The target is a putative toxin-antitoxin system toxin component of the PIN family, from Rubrivirga.

Target sequence: MSSPRCVVDTNVLISAGLFRDRGPRRLVEWVIRYGTLLASEETVKEFRSRFVGRDKFDRYLPKESREEFVVEVIEDSEVVAVTTRLALCRDPDDDRFAELALDGAADVVVTGNTRDFPADIRGIPVVTPAAFVERYVGR

Starting nanobody, numbered sequentially along its chain: EVQLVESGGGLVQAGGSLGLSCSASGLDFSFYRMGWYRQAPGKQREFVARIRKNGRAFYADTVKGRFTISRDNAKNTVYLQMNSLKPEDTAVYYCSSKFVFQGAYWGQGTLVTVSS

Here is the predicted structure of the unmutated complex.
Amino acid sequence: MSSPRCVVDTNVLISAGLFRDRGPRRLVEWVIRYGTLLASEETVKEFRSRFVGRDKFDRYLPKESREEFVVEVIEDSEVVAVTTRLALCRDPDDDRFAELALDGAADVVVTGNTRDFPADIRGIPVVTPAAFVERYVGR
Amino acid sequence: EVQLVESGGGLVQAGGSLGLSCSASGLDFSFYRMGWYRQAPGKQREFVARIRKNGRAFYADTVKGRFTISRDNAKNTVYLQMNSLKPEDTAVYYCSSKFVFQGAYWGQGTLVTVSS
């Protein structure tokens, strides 16, 4: 089996940027190192907007540090041209991750909020960060 | 310990070509973005080219069309082919490696001098 192609939702990416010694950071590092982190124009825009473009993280990290993290993650990702449009998620704003997963030929979607997604996306499993770490990264 | 060792620098006439290489050790090369930066006397180090682990390359506007970065993961080596060289390209050229969550590693540099 070749290395997995992974869609990782925005909240997991933000957690990886904020918290040095937690599961989300380990997961994102593993995916970039051993797999393929998938991204799209829409998911990049959302990630930057939410992590850098809002003031709520100012007390935790300077904007410059948050921008650097976003740039570094995107530099180490595969950006996919997404054309598919879906209406699968409870929150319509999460459909972009399903669309990316399909058009990017993802092996897995990683989200802390699996309840907003169908159980799978046309055969692509949706798992929590903890489940991903247990299966791929080890303990 | 990580070591990046550049080679291939030297004196070349304007309009000429020169190939640089950078051998990496002490890291798992295939996981890293590799890059070339340069520093002319009295100036800040500036970006020249970067290549991702998947082979996708990015260039500074000043070198686009003239320089080509490539990598050979089996040899733990990154290359910079420099064509149509100009006196303005005279600088010490530094190899770099980068991975998200980590600071950059740097080589000691190789001098490129382009004479008119």

All structures and changes in binding described here are computed, and none is measured.

## Candidate 1: F99Y

Predicted binding after F99Y is worse than that of the baseline, the best design so far, which here is the starting nanobody. The binder's Phe99, in CDR3, rests against the target's helical residues Glu29, Ile32 and Arg33. Tyrosine adds only a hydroxyl, yet the variant cannot be placed reliably on the target. The site may lack room for a longer, more polar ring. Phe99 stays.

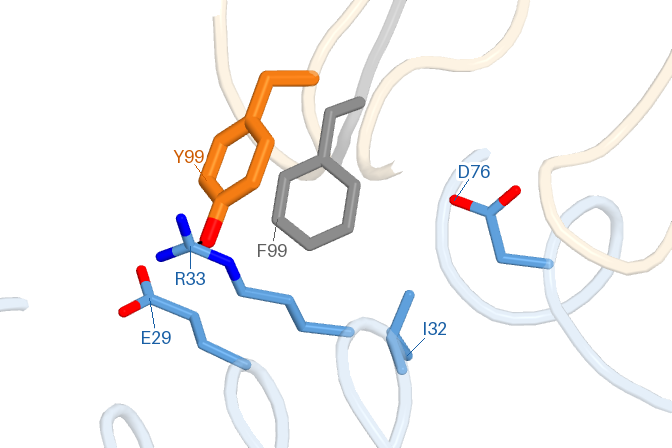
F99Y near the target's Glu29, Ile32 and Arg33, with the old side chain gray, the new one orange and target residues blue. Each close-up shows one of several predicted models, with close polar atoms joined by dashes; only those that persist from model to model count as bonds in the text.

## Candidate 2: D28E

Set against the baseline, the D28E variant is predicted to bind about the same. The mutation keeps a negative charge in CDR1 and extends it by one methylene. Neither aspartate nor glutamate holds a lasting contact with the target, so the extra reach appears to go unused. Asp28 stays.

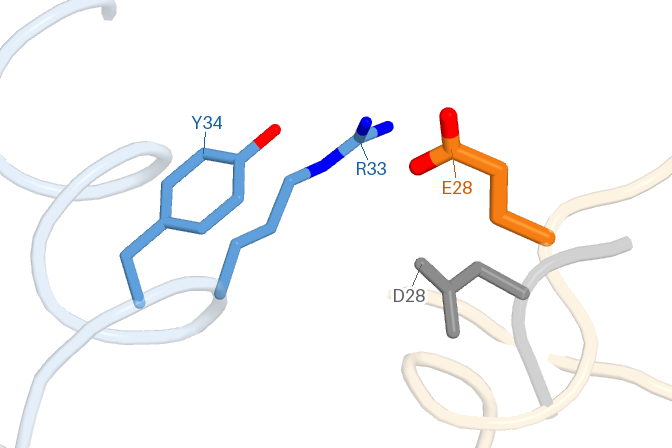
D28E beside the target's Arg33 and Tyr34.

## Candidate 3: R52L and F101R

Carrying R52L and F101R, the binder is expected to bind worse than the baseline. Its Arg52, in CDR2, lies along the target's Glu75, making a salt bridge and a hydrogen bond to that residue's backbone. Its Phe101, in CDR3, sits among the target's Arg25, Val28, Glu29 and Phe69. Leucine can make neither polar bond, and arginine brings charge to a partly hydrophobic site. No dependable pose emerges, and either mutation could be responsible. Both are dropped.

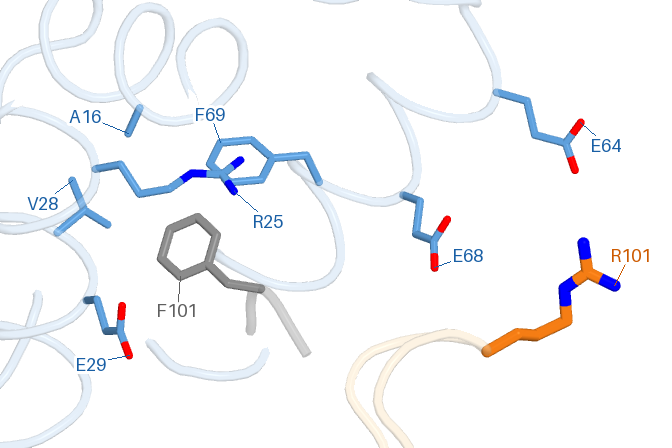
F101R, with the variant laid onto the earlier design's pose, among the target's Arg25, Val28, Glu29 and Phe69.

## Candidate 4: F31V and Q102E

The variant with F31V and Q102E is predicted to associate with the target more readily than the baseline does. In CDR1, Phe31 touches the target's Arg33 and Tyr34, while the smaller valine reaches only Arg33. In CDR3, Gln102 merely grazes that same arginine, but glutamate forms a salt bridge with it. The binder's Lys98 also gains a salt bridge to the target's Glu72. Better charge pairing is a plausible explanation, although neither mutation is tested alone. Both enter the baseline.

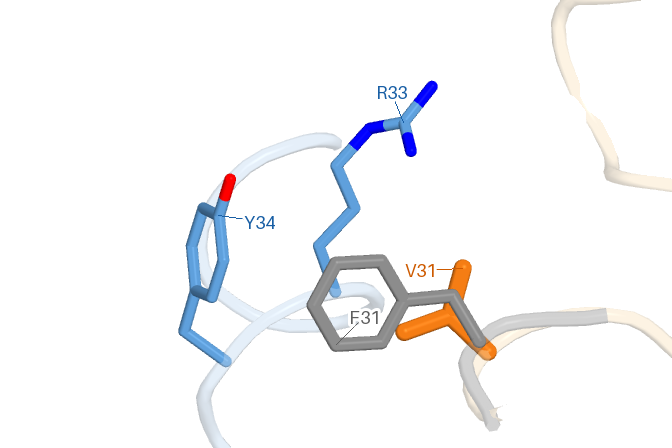
F31V next to the target's Arg33 and Tyr34.

## Candidate 5: Y32R and F101L

With Y32R and F101L, predicted binding moves sharply downward from the baseline. The binder's Tyr32, in CDR1, only brushes the target's Arg33, and an arginine here could bring like charges together. Leucine at 101 remains hydrophobic but lacks the broad, flat face that phenylalanine offers the target's Val28 and Phe69. The model finds no convincing arrangement for the complex, so both explanations remain conjecture. The baseline is unchanged.

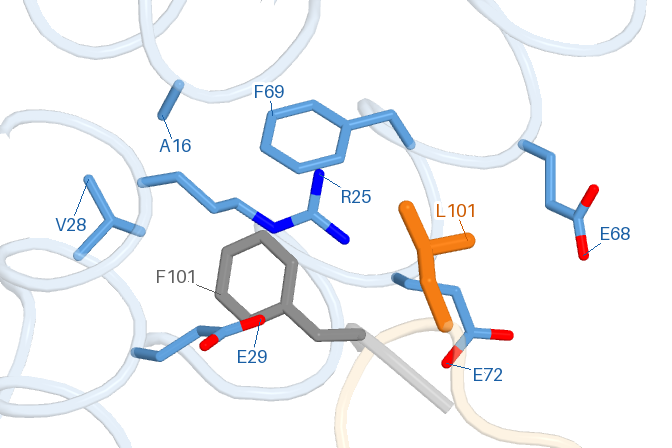
F101L among the target's Arg25, Val28, Glu29 and Phe69.

## Candidate 6: F99I

Computed binding after F99I is better than that of the baseline. Isoleucine keeps the phenylalanine's contacts with the target's Ile32 and Arg33 and gives up the one with Glu29. Its neighbors adjust: the binder's Val100 trades the target's Val73 for Ile32, and Phe101 now reaches the target's Ala16. The gain comes despite the binder's Glu102 drawing close to the like-charged Glu29.

Taken with the tyrosine result, this suggests that a compact, nonpolar side chain at 99 lets CDR3 settle more snugly against the helical surface. F99I joins the baseline.

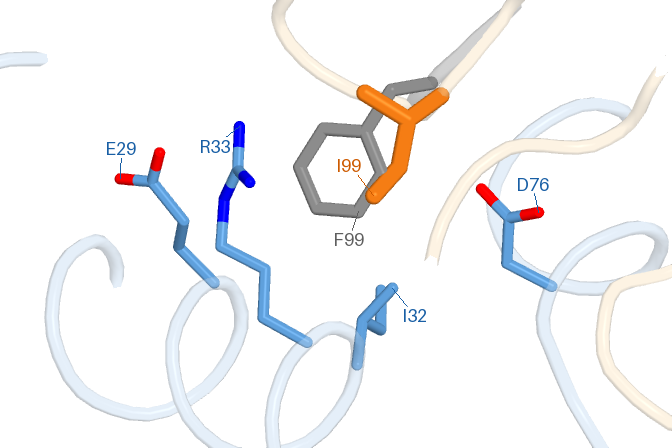
F99I beside the target's Glu29, Ile32 and Arg33.

## Candidate 7: R33K

Compared with the baseline, the R33K variant is predicted to bind more weakly. The binder's own Arg33, in CDR1, forms salt bridges with the target's Glu72 and Asp76 and lies against Glu75 and Asp76. Lysine preserves both bridges but not the packing. Elsewhere, the binder's Arg52 loses its bridge to Glu75, Lys98 its packing against Glu72, and Val100 its backbone hydrogen bond to Asp76. Charge alone seems insufficient, and the flat guanidinium group may help hold the surrounding contacts in register. Arginine stays.

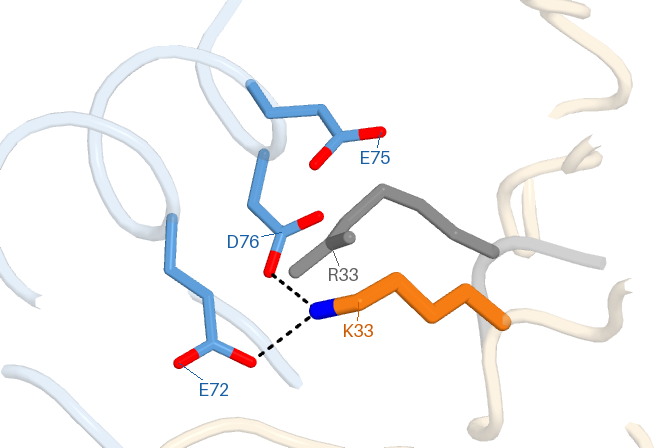
R33K facing the target's Glu72, Glu75 and Asp76.

## Candidate 8: Y32N and R52A

Carrying Y32N and R52A, the binder is expected to bind far worse than the baseline. Asn32 loses the tyrosine's faint touch on the target's Arg33. Ala52 gives up all of the arginine's interactions with the target's Glu75 and touches Asp76 instead.

The pose shifts. The binder's Arg33 exchanges its salt bridge to Glu72 for packing and a hydrogen bond to that residue's backbone, and no longer lies against Glu75 and Asp76. The binder's Phe58 meets Glu75. Losing an anchor at 52 could explain the shift, but Y32N may contribute. Neither is kept.

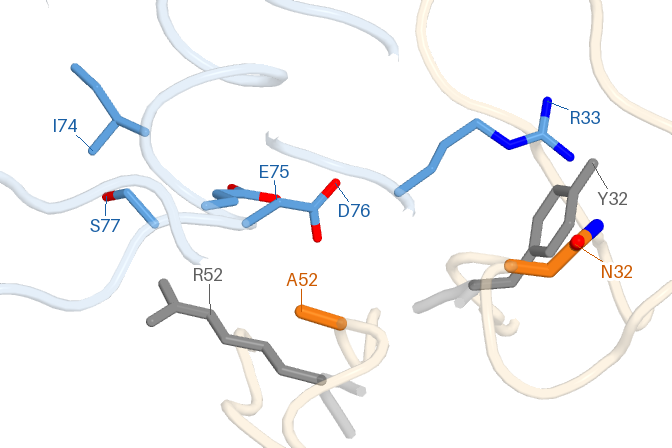
R52A and Y32N, with the target's Arg33, Glu75 and Asp76.

## Candidate 9: F101E

The target is predicted to associate far less readily with the F101E variant than with the baseline. The binder's Phe101 is surrounded by the target's Ala16, Arg25, Val28, Glu29 and Phe69, and with glutamate in its place no credible pose is found. A carboxylate might seem a partner for Arg25, but it would probably have to shed water among nonpolar side chains and tolerate nearby Glu29. This single mutation shows that the position matters in its own right. Phe101 stays.

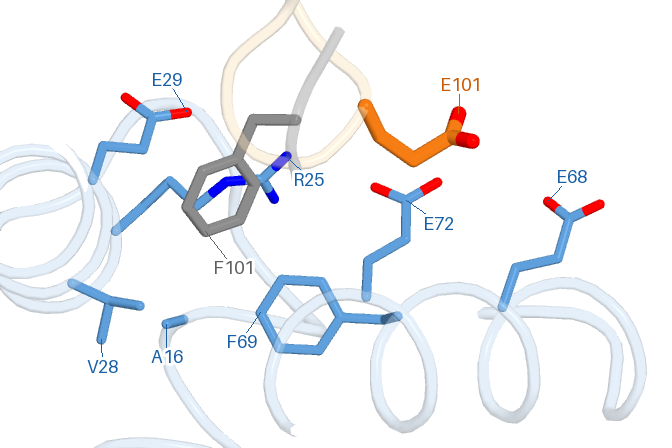
F101E among the target's Ala16, Arg25, Val28, Glu29 and Phe69.

## Candidate 10: D28E and F58S

For D28E with F58S, the predicted direction of binding relative to the baseline is upward. The binder's Asp28 by now skims the target's Tyr34. The longer glutamate lies against that ring, hydrogen-bonds to it and forms a salt bridge with the target's Arg33. Position 58, in CDR2, has no persistent target contact as either phenylalanine or serine. The binder's Val31 gains contact with Tyr34 and its Lys53 bonds to the backbone of the target's Arg33, while Arg52 loses its packing against Glu75.

D28E alone made no appreciable difference in candidate 2. The intervening mutations may have brought its partners within reach, or F58S may help indirectly. Both are carried forward.

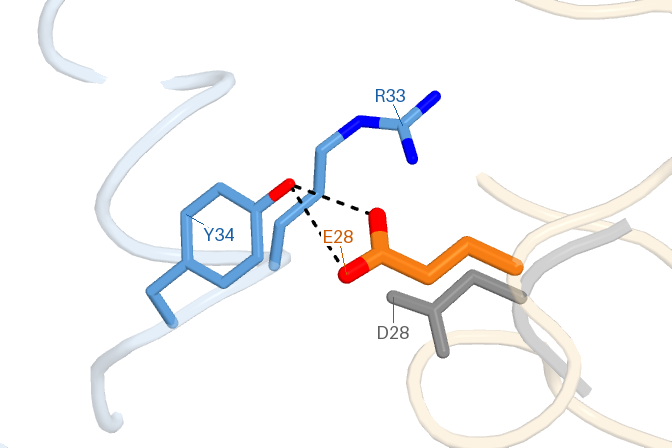
D28E with the target's Arg33 and Tyr34.

## Candidate 11: R50Y and R52M

Modelled binding after R50Y and R52M is far worse than that of the baseline. Both of these CDR2 arginines form salt bridges with the target's Glu75, and Arg52 also bonds to its backbone. Tyr50 hardly reaches the glutamate, while Met52 rests against Glu75 and Asp76 without those polar bonds. The binder's Arg33 also loses its bridge to Glu72. Neutral packing appears to be a poor substitute for positive charge on this acidic surface, though the cost cannot be divided between the mutations. Both are rejected.

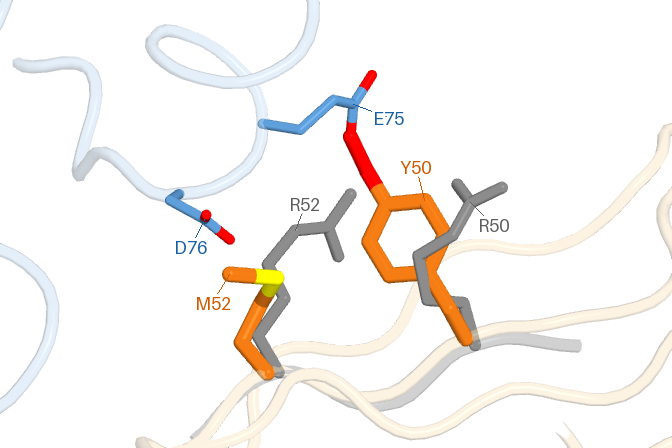
R52M and R50Y opposite the target's Glu75 and Asp76.

## Candidate 12: E28V and R56T

Against the baseline, the variant with E28V and R56T is predicted to bind more weakly. Valine, short and uncharged, loses all of Glu28's contacts with the target's Arg33 and Tyr34, and the binder's Val31 parts from Tyr34 too. In CDR2, the baseline's Arg56 hydrogen-bonds to the backbone of Ser77, in a target loop, whereas threonine makes no stable contact. Both positions seem to need a long polar side chain to reach these partners, and either loss could account for the decline. The baseline stands.

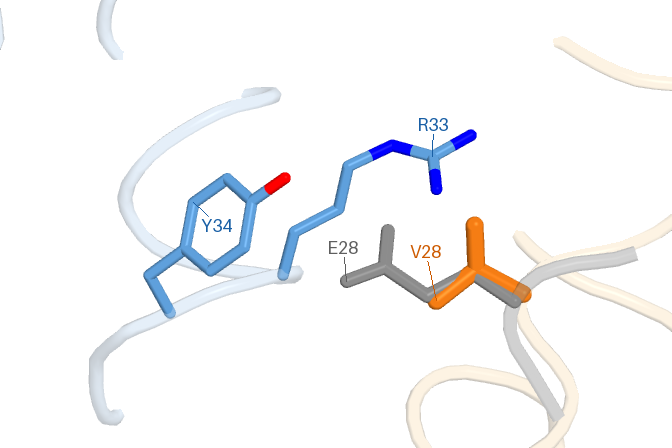
E28V near the target's Arg33 and Tyr34.

## Candidate 13: V100W and F101E

Carrying V100W and F101E, the binder is computed to bind far worse than the baseline. Its Val100 fits against the target's Ile32, Phe69 and Glu72, and its backbone hydrogen-bonds to Asp76. Tryptophan may crowd that space, while glutamate again removes the ring at 101. The complex has no trustworthy pose. Since F101E alone causes a large predicted loss, the result says little about tryptophan except that it offers no rescue. Neither is kept.

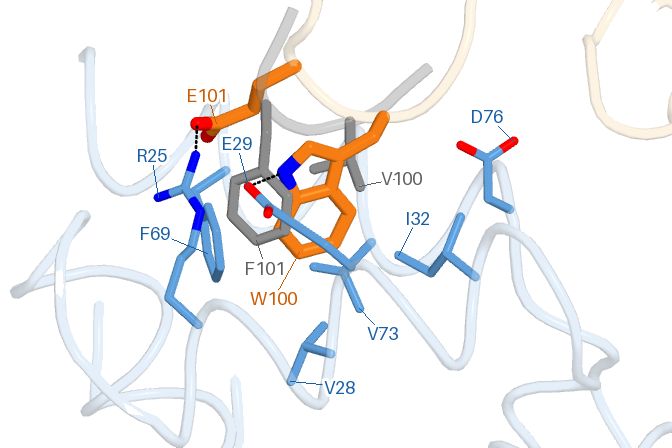
V100W and F101E, with the target's Val28, Glu29, Ile32, Phe69 and Asp76.

## Candidate 14: R50H and K53G

The variant with R50H and K53G is predicted to associate far less readily than the baseline. Histidine is shorter than arginine and mostly neutral, so it is unlikely to maintain the bridge to the target's Glu75. The binder's Lys53, also in CDR2, hydrogen-bonds to the backbone of the target's Ile32, Arg33 and Gly35, where a helix ends. Exposed carbonyls at such a site suit an ammonium group, which glycine lacks. No binding mode is well supported, and the two effects cannot be separated. Both mutations are dropped.

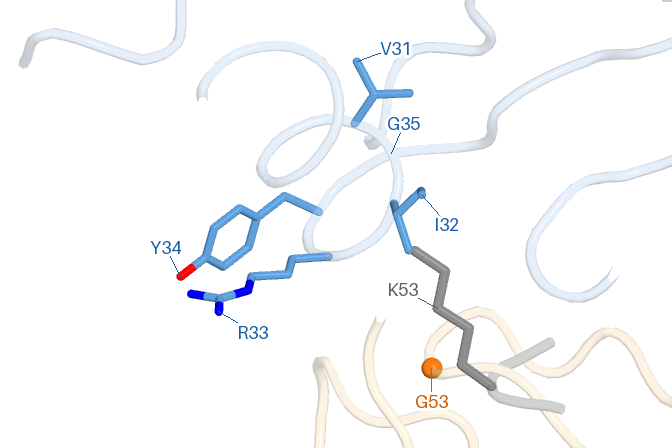
K53G beside the target's Ile32, Arg33 and Gly35.

## Candidate 15: Y32A and R56V

With Y32A and R56V, predicted binding goes downward from the baseline. Ala32 loses the tyrosine's glancing contact with the target's Arg33, and Val56 loses the hydrogen bond to Ser77. The binder's Arg33 and Arg52 lose their bridges to Glu72 and Glu75, respectively, and Lys53 trades its hydrogen bond to the target's Arg33 for packing. New contacts from the binder's Val100 to Glu29 and from the Phe101 backbone to Glu72 apparently do not compensate. Tyr32 may support the loops from within the binder, but it is never mutated alone. Neither mutation is adopted.

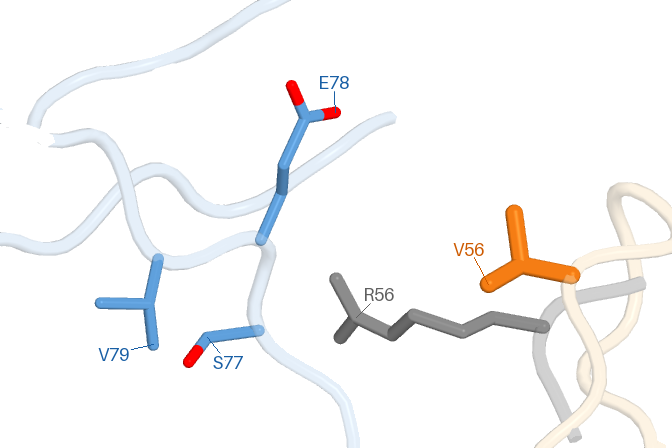
R56V near the target's Ser77, Glu78 and Val79.

## What the target asks of a binder

The best design is candidate 10, which carries D28E, F31V, F58S, F99I and Q102E. It is predicted to bind far better than the starting nanobody, with moderate confidence in its modelled interface.

Final sequence: EVQLVESGGGLVQAGGSLGLSCSASGLEFSVYRMGWYRQAPGKQREFVARIRKNGRASYADTVKGRFTISRDNAKNTVYLQMNSLKPEDTAVYYCSSKIVFEGAYWGQGTLVTVSS

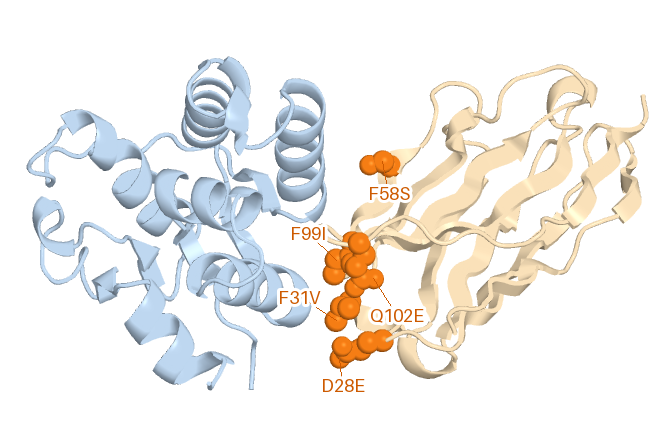
The whole final complex, with the target pale blue, the binder pale orange and side chains that differ from the start as orange spheres.

The predictions favor nonpolar CDR3 side chains against the target's Ala16, Val28, Ile32 and Phe69: a compact isoleucine at 99, valine at 100 and phenylalanine at 101. Opposite the target's acidic Glu72, Glu75 and Asp76, they favor positive charge, supplied by the binder's Arg33, Arg50, Arg52 and Lys98. The binder's Lys53 and Arg56 add long hydrogen-bond donors that reach the target's backbone. Around the target's Arg33 and Tyr34, the favored design places glutamates at 28 and 102, with a small valine at 31.

The clearest things to avoid, each predicted from a single mutation, are tyrosine at binder position 99, glutamate at 101 and lysine at 33. On the less certain evidence of paired mutations, the predictions also discourage removing the positive side chains of CDR2 or replacing Tyr32.